# Antibody Fv mutations against an HMA domain-containing protein

The target was a bacterial HMA domain-containing protein: MIHQNTIYTAGIETEEQVSQLTERISNMIGVHQVNINIIDGQVTVSYETPANLNSIEKEIYDEGYKIVF

The starting Fv, with its heavy chain (HC) and light chain (LC) each numbered sequentially: VH: QVQLKQSGAELVRPGASVKLSCKASGYTFTDYFINWLKKRPGQGLEWIARIYPDDGGVYYNENFKDKATLTAEKSSSNVYMQLSSLTSEDSAVYFCARSNQDPEDPLRALMDVWGTGTTVTVSS VL: DIVMTQSQKFMSTSGGDRVSITCKTSQNIGNKLAWFQQKPGQSPKLLIYSASTRHTGVSDRFTGSGSGTEFIFTISYAQSEDLADYFCHQTRELPFTFGAGTKLELK

Structure prediction before any mutation:
Amino acid sequence: MIHQNTIYTAGIETEEQVSQLTERISNMIGVHQVNINIIDGQVTVSYETPANLNSIEKEIYDEGYKIVF
Amino acid sequence: QVQLKQSGAELVRPGASVKLSCKASGYTFTDYFINWLKKRPGQGLEWIARIYPDDGGVYYNENFKDKATLTAEKSSSNVYMQLSSLTSEDSAVYFCARSNQDPEDPLRALMDVWGTGTTVTVSS
Amino acid sequence: DIVMTQSQKFMSTSGGDRVSITCKTSQNIGNKLAWFQQKPGQSPKLLIYSASTRHTGVSDRFTGSGSGTEFIFTISYAQSEDLADYFCHQTRELPFTFGAGTKLELK
């Protein structure tokens, strides 16, 4: 089953950061699409098992960005 | 009834390690994060880390990433926190608390159920 | 990290009075603020979340207000069972951070 979610973030400031984070998330098994809007920090993802929302959010957090709740 | 039961008080020597436990009951263990927090007198709570028991992923506070290690055991609904290289600064009450991971829940990130705390005393 | 400041370390009550406790934040957190009560030897108890929403079973004597960077927690009729430490907690982002607390004492 394909899921879609928007993850709200802070701290993504450069196009290089967007490119690197997009690559990391896109390489996760089960992730299909990743879009990062640098203006508002929204990360839109589509994914299925074995990927889940928590694992994608953890990848963002581990790269040093904030997850906004 | 939802409960988090924590292991008993610890008296430990400087330089040693200690492993604290938090046993969950009354809810689906893999649906919630377990957070660990440190409380010293006269100071605010410090958030140490949280673990998602379903996949074992851990979010660490940068200040504790070299101090604390979280693990989960799904078969027993236990979460563990190991504290290493203990010093007097690690003497504190440590709490576990669950939080909701559901992005659709307005209570997301809220720590609604807490354990009773485990006192760790590091003595020479 | 988001710094949570409770400028009042202690508050005194004679009983039956109105008590207000403030929490200021180093950056805008919207309404992502919770208030907790903690009595000696006990775990924290959630009272208010989303700045102003009472958690289930919490007395309507407890209210919360504010948004952004300044928040107020109020006890309308302080009673002996309300003698405790009260602290704010931001739920907007990791790492989660907490105020140092305000201890409500009997005058």

All structures were generated by modelling, and the effects on binding were predicted from them rather than measured.

## CDR-H2 and the target helix

The first mutant carried HC G57V, replacing a glycine that only grazed target K58. The modelled interaction became stronger. Valine packed against K58, and the backbone of neighbouring HC V58 gained a hydrogen bond to the same residue. A small branched side chain probably suited the hydrocarbon stretch of the lysine. This mutant became the reference, the best design so far and the basis for further mutation.

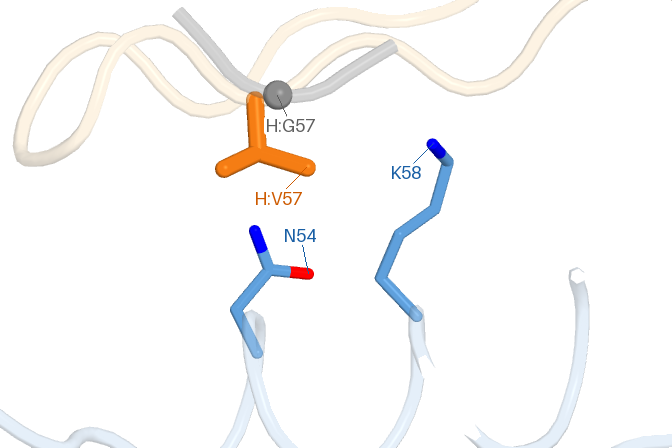
HC G57V beside target N54 and K58, with the old side chain gray, the new one orange and target residues blue. Only one of the repeated predictions is pictured each time, with dashes for its possible hydrogen bonds; only those that persist from model to model count as bonds in the text.

HC Y52L replaced a tyrosine that rested against target N54. It too strengthened the modelled interaction, and joined the reference. Leucine kept the same contact, so the gain may have reflected a better fit for a compact nonpolar group.

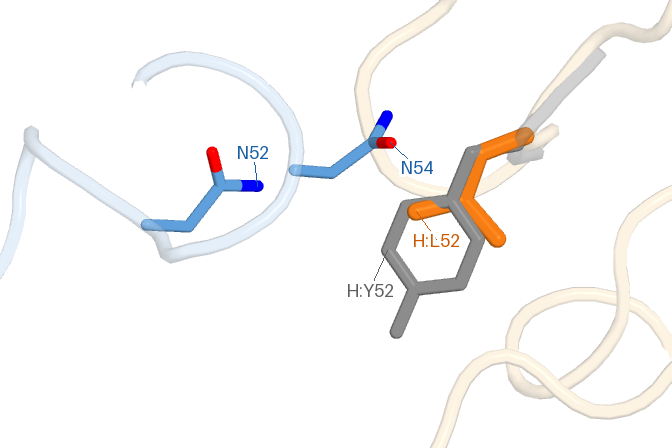
HC Y52L with target N52 and N54.

## Around target F69, N54 and K66

In CDR-H3, HC A109Y enlarged an alanine that lay against F69, the target's C-terminal residue. The modelled interaction weakened. Tyrosine still touched F69 and added a hydrogen bond to target E57, but HC R108 lost its packing on F69 and HC Y59 its hydrogen bond to target N54. The ring may have crowded its neighbours.

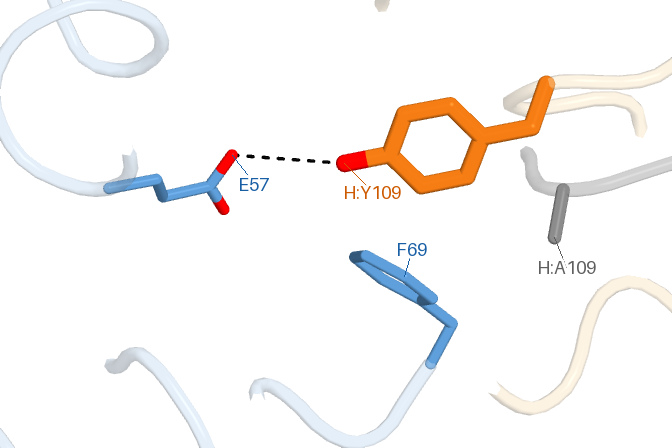
HC A109Y with target E57 and F69.

HC D55Q changed a CDR-H2 aspartate that hydrogen-bonded to target N52 and N54. The result was a weaker modelled interaction. Glutamine hardly reached either asparagine, and HC Y59 lost hydrogen bonds to target N54 and the K58 backbone. New links formed from HC Y59 to target E57, HC Q101 to target N54 and LC D1 to target K66, but apparently did not compensate. The short carboxylate seemed better placed to accept bonds from both amides.

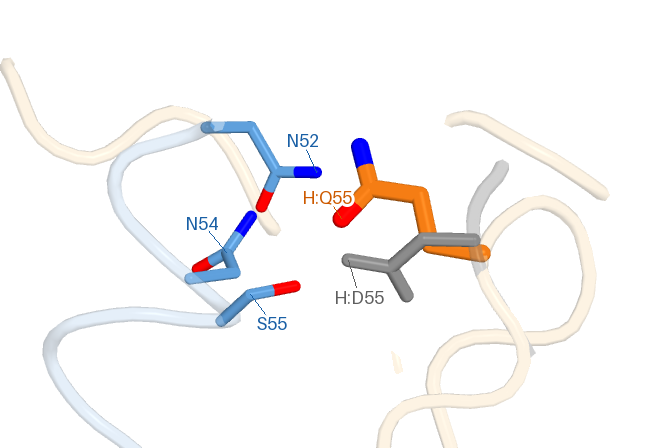
HC D55Q with target N52, N54 and S55.

In CDR-L3, LC E93D shortened a glutamate that packed against target K66. The modelled interaction was far weaker. Aspartate retained both the charge and the contact, leaving the size of the loss unexplained, although glutamate's extra reach may have mattered.

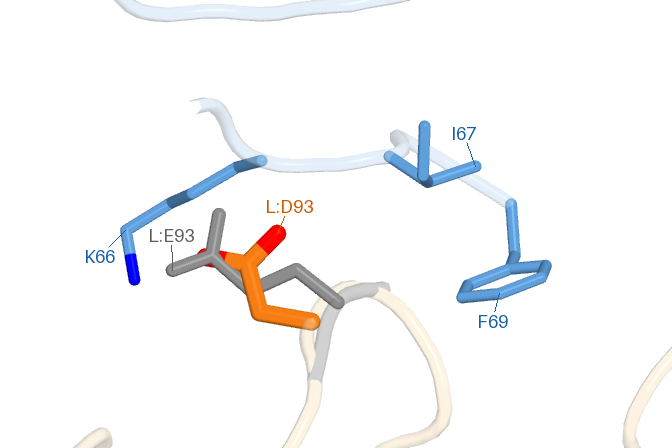
LC E93D with target K66, I67 and F69.

HC D54W, in CDR-H2, replaced an aspartate that made only glancing contact with target N52. This weakened the modelled interaction. Tryptophan came no closer to engaging N52, so a large hydrophobic ring was probably added with nothing to bury it against.

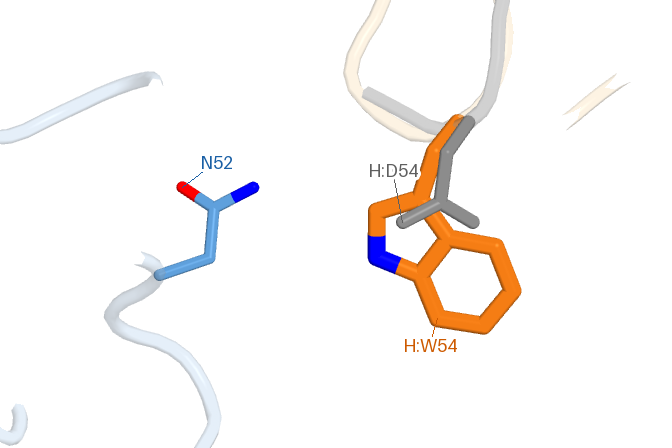
HC D54W with target N52.

In the same loop, HC R50Y changed an arginine at the fringe of target F69. Again the modelled interaction was weaker than in the reference. Tyrosine remained just as marginal to F69, and the contacts offered no clear cause.

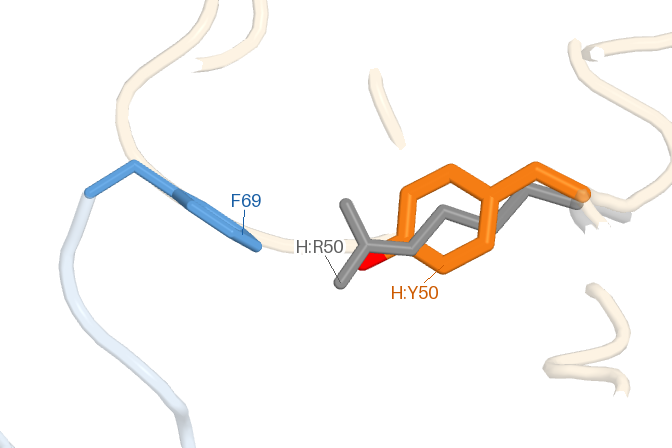
HC R50Y with target F69.

LC E93F put an aromatic ring in place of the glutamate lying against target K66. The mutant had a weaker modelled interaction. Phenylalanine packed on both K66 and target V68 but carried no charge to complement the lysine. Together with the aspartate result, this suggested that the position needed both length and negative charge.

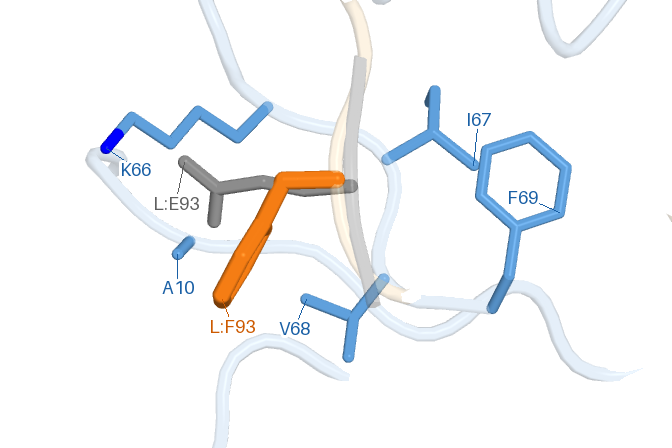
LC E93F with target K66, V68, F69 and nearby residues.

HC A109R introduced a long, positive side chain where alanine touched target F69. The modelled interaction lost strength. Arginine packed on F69 and formed a salt bridge with target E57, yet HC R108 again lost its hold on F69. Both large replacements thus appeared to compete with a neighbour that already served these two target residues.

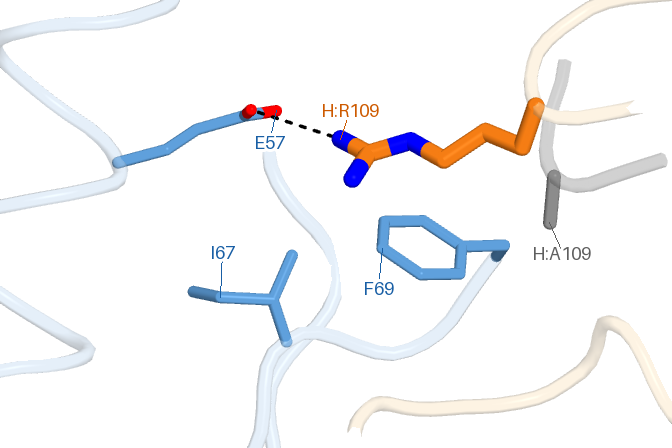
HC A109R with target E57, I67 and F69.

## CDR-H2 and the light-chain loops

One mutant combined HC D55T with LC L94G. The aspartate had hydrogen-bonded to target N52 and N54, while the CDR-L3 leucine had packed on target Y61 and F69 and made a backbone hydrogen bond to target K66. The modelled interaction became much weaker. No reliable binding arrangement emerged, so new contacts could not be assigned. Losing either the carboxylate or the hydrophobic side chain could have been responsible.

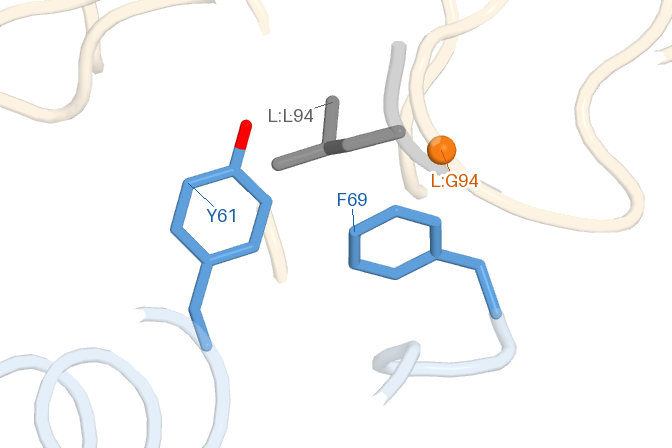
LC L94G with target Y61 and F69, shown by laying the mutant onto the reference pose.

HC L52Q made the side chain resting on target N54 polar. A large drop in the strength of the modelled interaction followed. Glutamine packed on N54 and hydrogen-bonded to it, but HC D55 lost its own bond to that residue. Leucine may have outperformed both glutamine and tyrosine by fitting beside N54 without bringing another polar group.

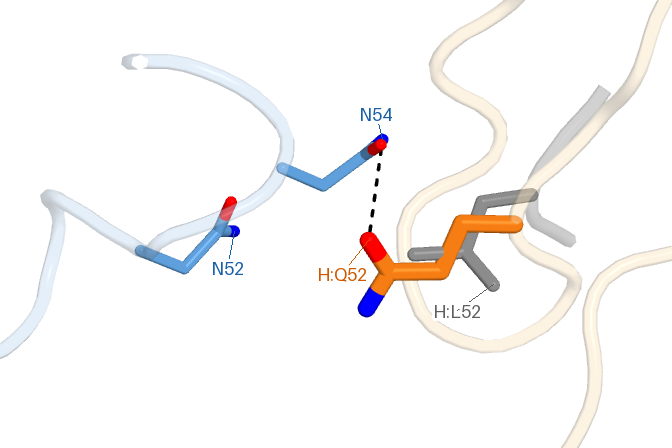
HC L52Q with target N52 and N54.

LC L94F enlarged the leucine that contacted target Y61 and F69 and bonded through its backbone to target K66. The modelled interaction grew stronger, and the mutation was carried into the reference. Phenylalanine packed on both target rings. The K66 bond disappeared, as did hydrogen bonds from HC Y59 to target N54 and from the HC Y60 backbone to target Y61. Better aromatic packing presumably outweighed these losses.

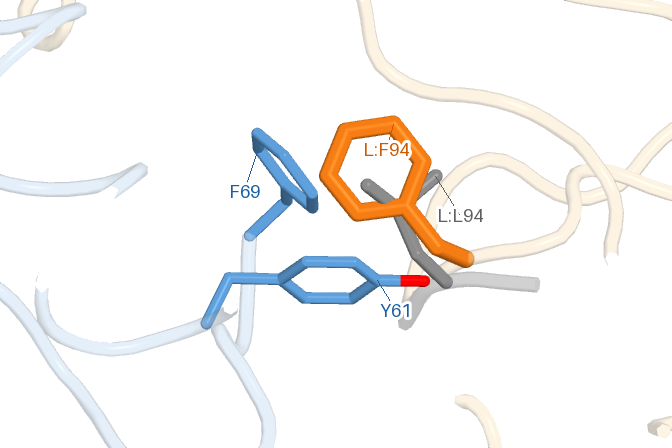
LC L94F with target Y61 and F69.

In CDR-L1, LC K32P replaced a lysine that leaned on target F69. The modelled interaction was essentially unchanged, and the reference kept its lysine. Proline only brushed F69, suggesting that this contact contributed little.

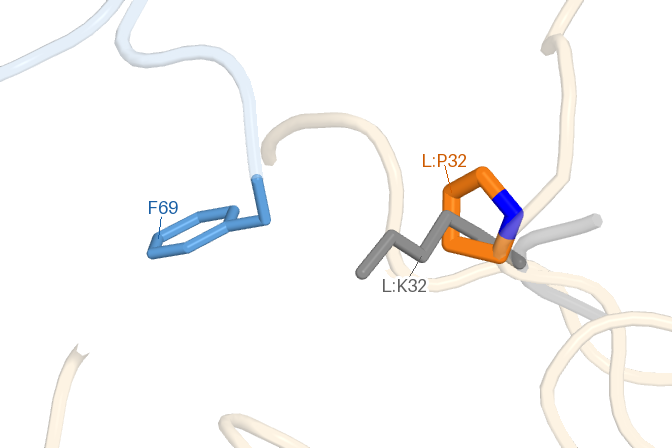
LC K32P with target F69.

HC V57Q exchanged the valine packed against target K58 for a longer, polar residue. The modelled interaction weakened sharply. Glutamine still lay against K58, so the contacts alone did not explain the loss. Valine's advantage over both glycine and glutamine pointed to a preference for a compact hydrophobic surface.

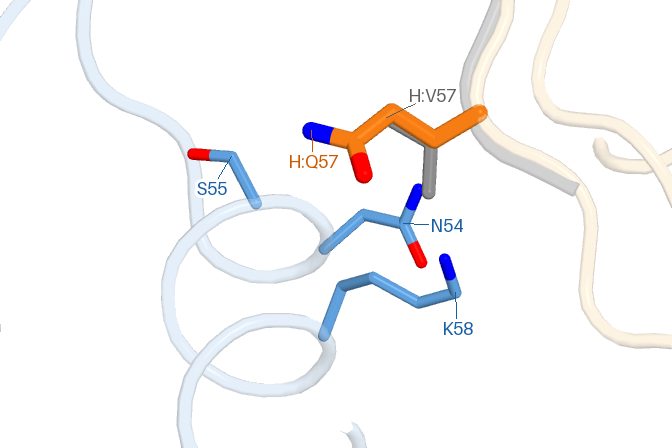
HC V57Q with target N54, S55 and K58.

HC V57D was paired with LC F96V, changing the valine on target K58 and a CDR-L3 phenylalanine on target F69. This mutant's modelled interaction was far weaker. It could not be placed on the target with confidence. Aspartate might have been expected to suit the lysine, but both mutations removed hydrophobic surface, and their effects could not be separated.

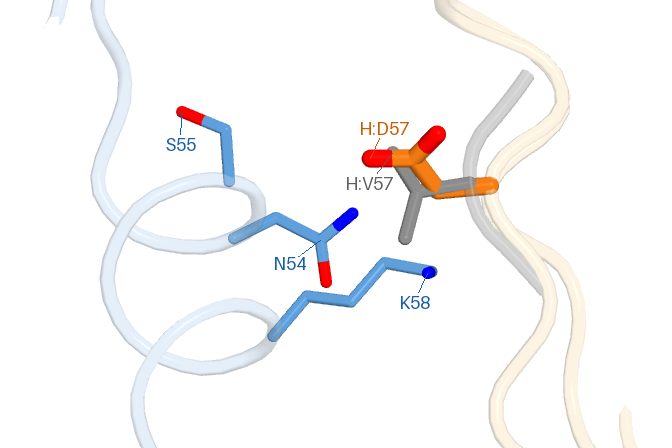
HC V57D with target N54, S55 and K58.

## CDR-H3

HC D105N and HC A109T were introduced together, at positions that made no consistent contact with the target in the current reference. The modelled interaction strengthened, and both were retained. Threonine packed on target F69, whereas the asparagine still had no stable partner. Unlike tyrosine or arginine, threonine may have been small enough to share F69 with HC R108, which kept its contact. Removal of the charge at HC 105 could also have helped, so neither mutation could be credited alone.

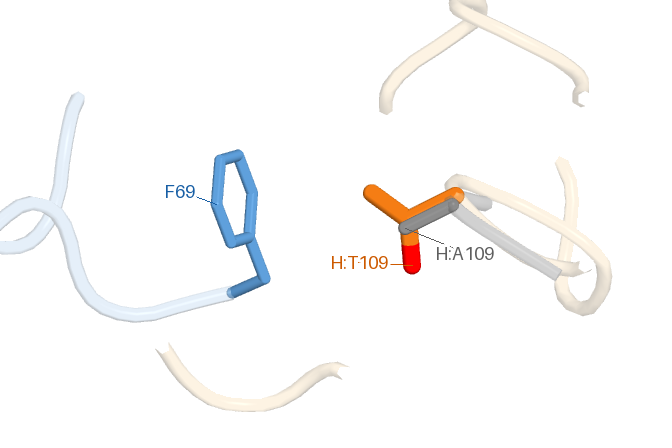
HC A109T with target F69.

## The interface as a whole

The best design carried HC Y52L, G57V, D105N and A109T with LC L94F. Its modelled interaction was far stronger than that of the starting Fv, and its interface was predicted with confidence.

Its sequence was: VH: QVQLKQSGAELVRPGASVKLSCKASGYTFTDYFINWLKKRPGQGLEWIARILPDDGVVYYNENFKDKATLTAEKSSSNVYMQLSSLTSEDSAVYFCARSNQDPENPLRTLMDVWGTGTTVTVSS VL: DIVMTQSQKFMSTSGGDRVSITCKTSQNIGNKLAWFQQKPGQSPKLLIYSASTRHTGVSDRFTGSGSGTEFIFTISYAQSEDLADYFCHQTREFPFTFGAGTKLELK

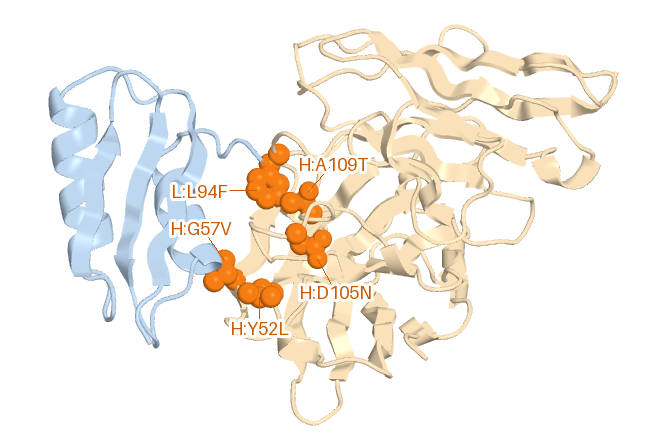
The final complex, with the target pale blue, the binder pale orange and side chains that differ from the start as orange spheres.

Along the target helix, the predictions favored compact hydrophobic residues: leucine at HC 52 against N54 and valine at HC 57 against K58. They also favored keeping HC D55, which hydrogen-bonded to target N52 and N54, and HC R50, which bonded to N54 in the final model. HC Y59, never mutated, packed on target K58 and Y61.

Around the target's C-terminus, the predictions favored an aromatic residue at LC 94 against Y61 and F69, and glutamate at LC 93, which ended in a salt bridge with K66. A small residue at HC 109 left room for HC R108 to pair with target E57 and pack on F69. LC R92 and F96 also held this end of the target, although neither was tested alone, while LC K32 appeared dispensable.

The predictions disfavored bulk at HC 54 and 109, glutamine at HC 52, 55 or 57, tyrosine at HC 50, and a shorter or aromatic side chain at LC 93. Overall, they favored well-fitted packing over new polar contacts gained at a neighbour's expense.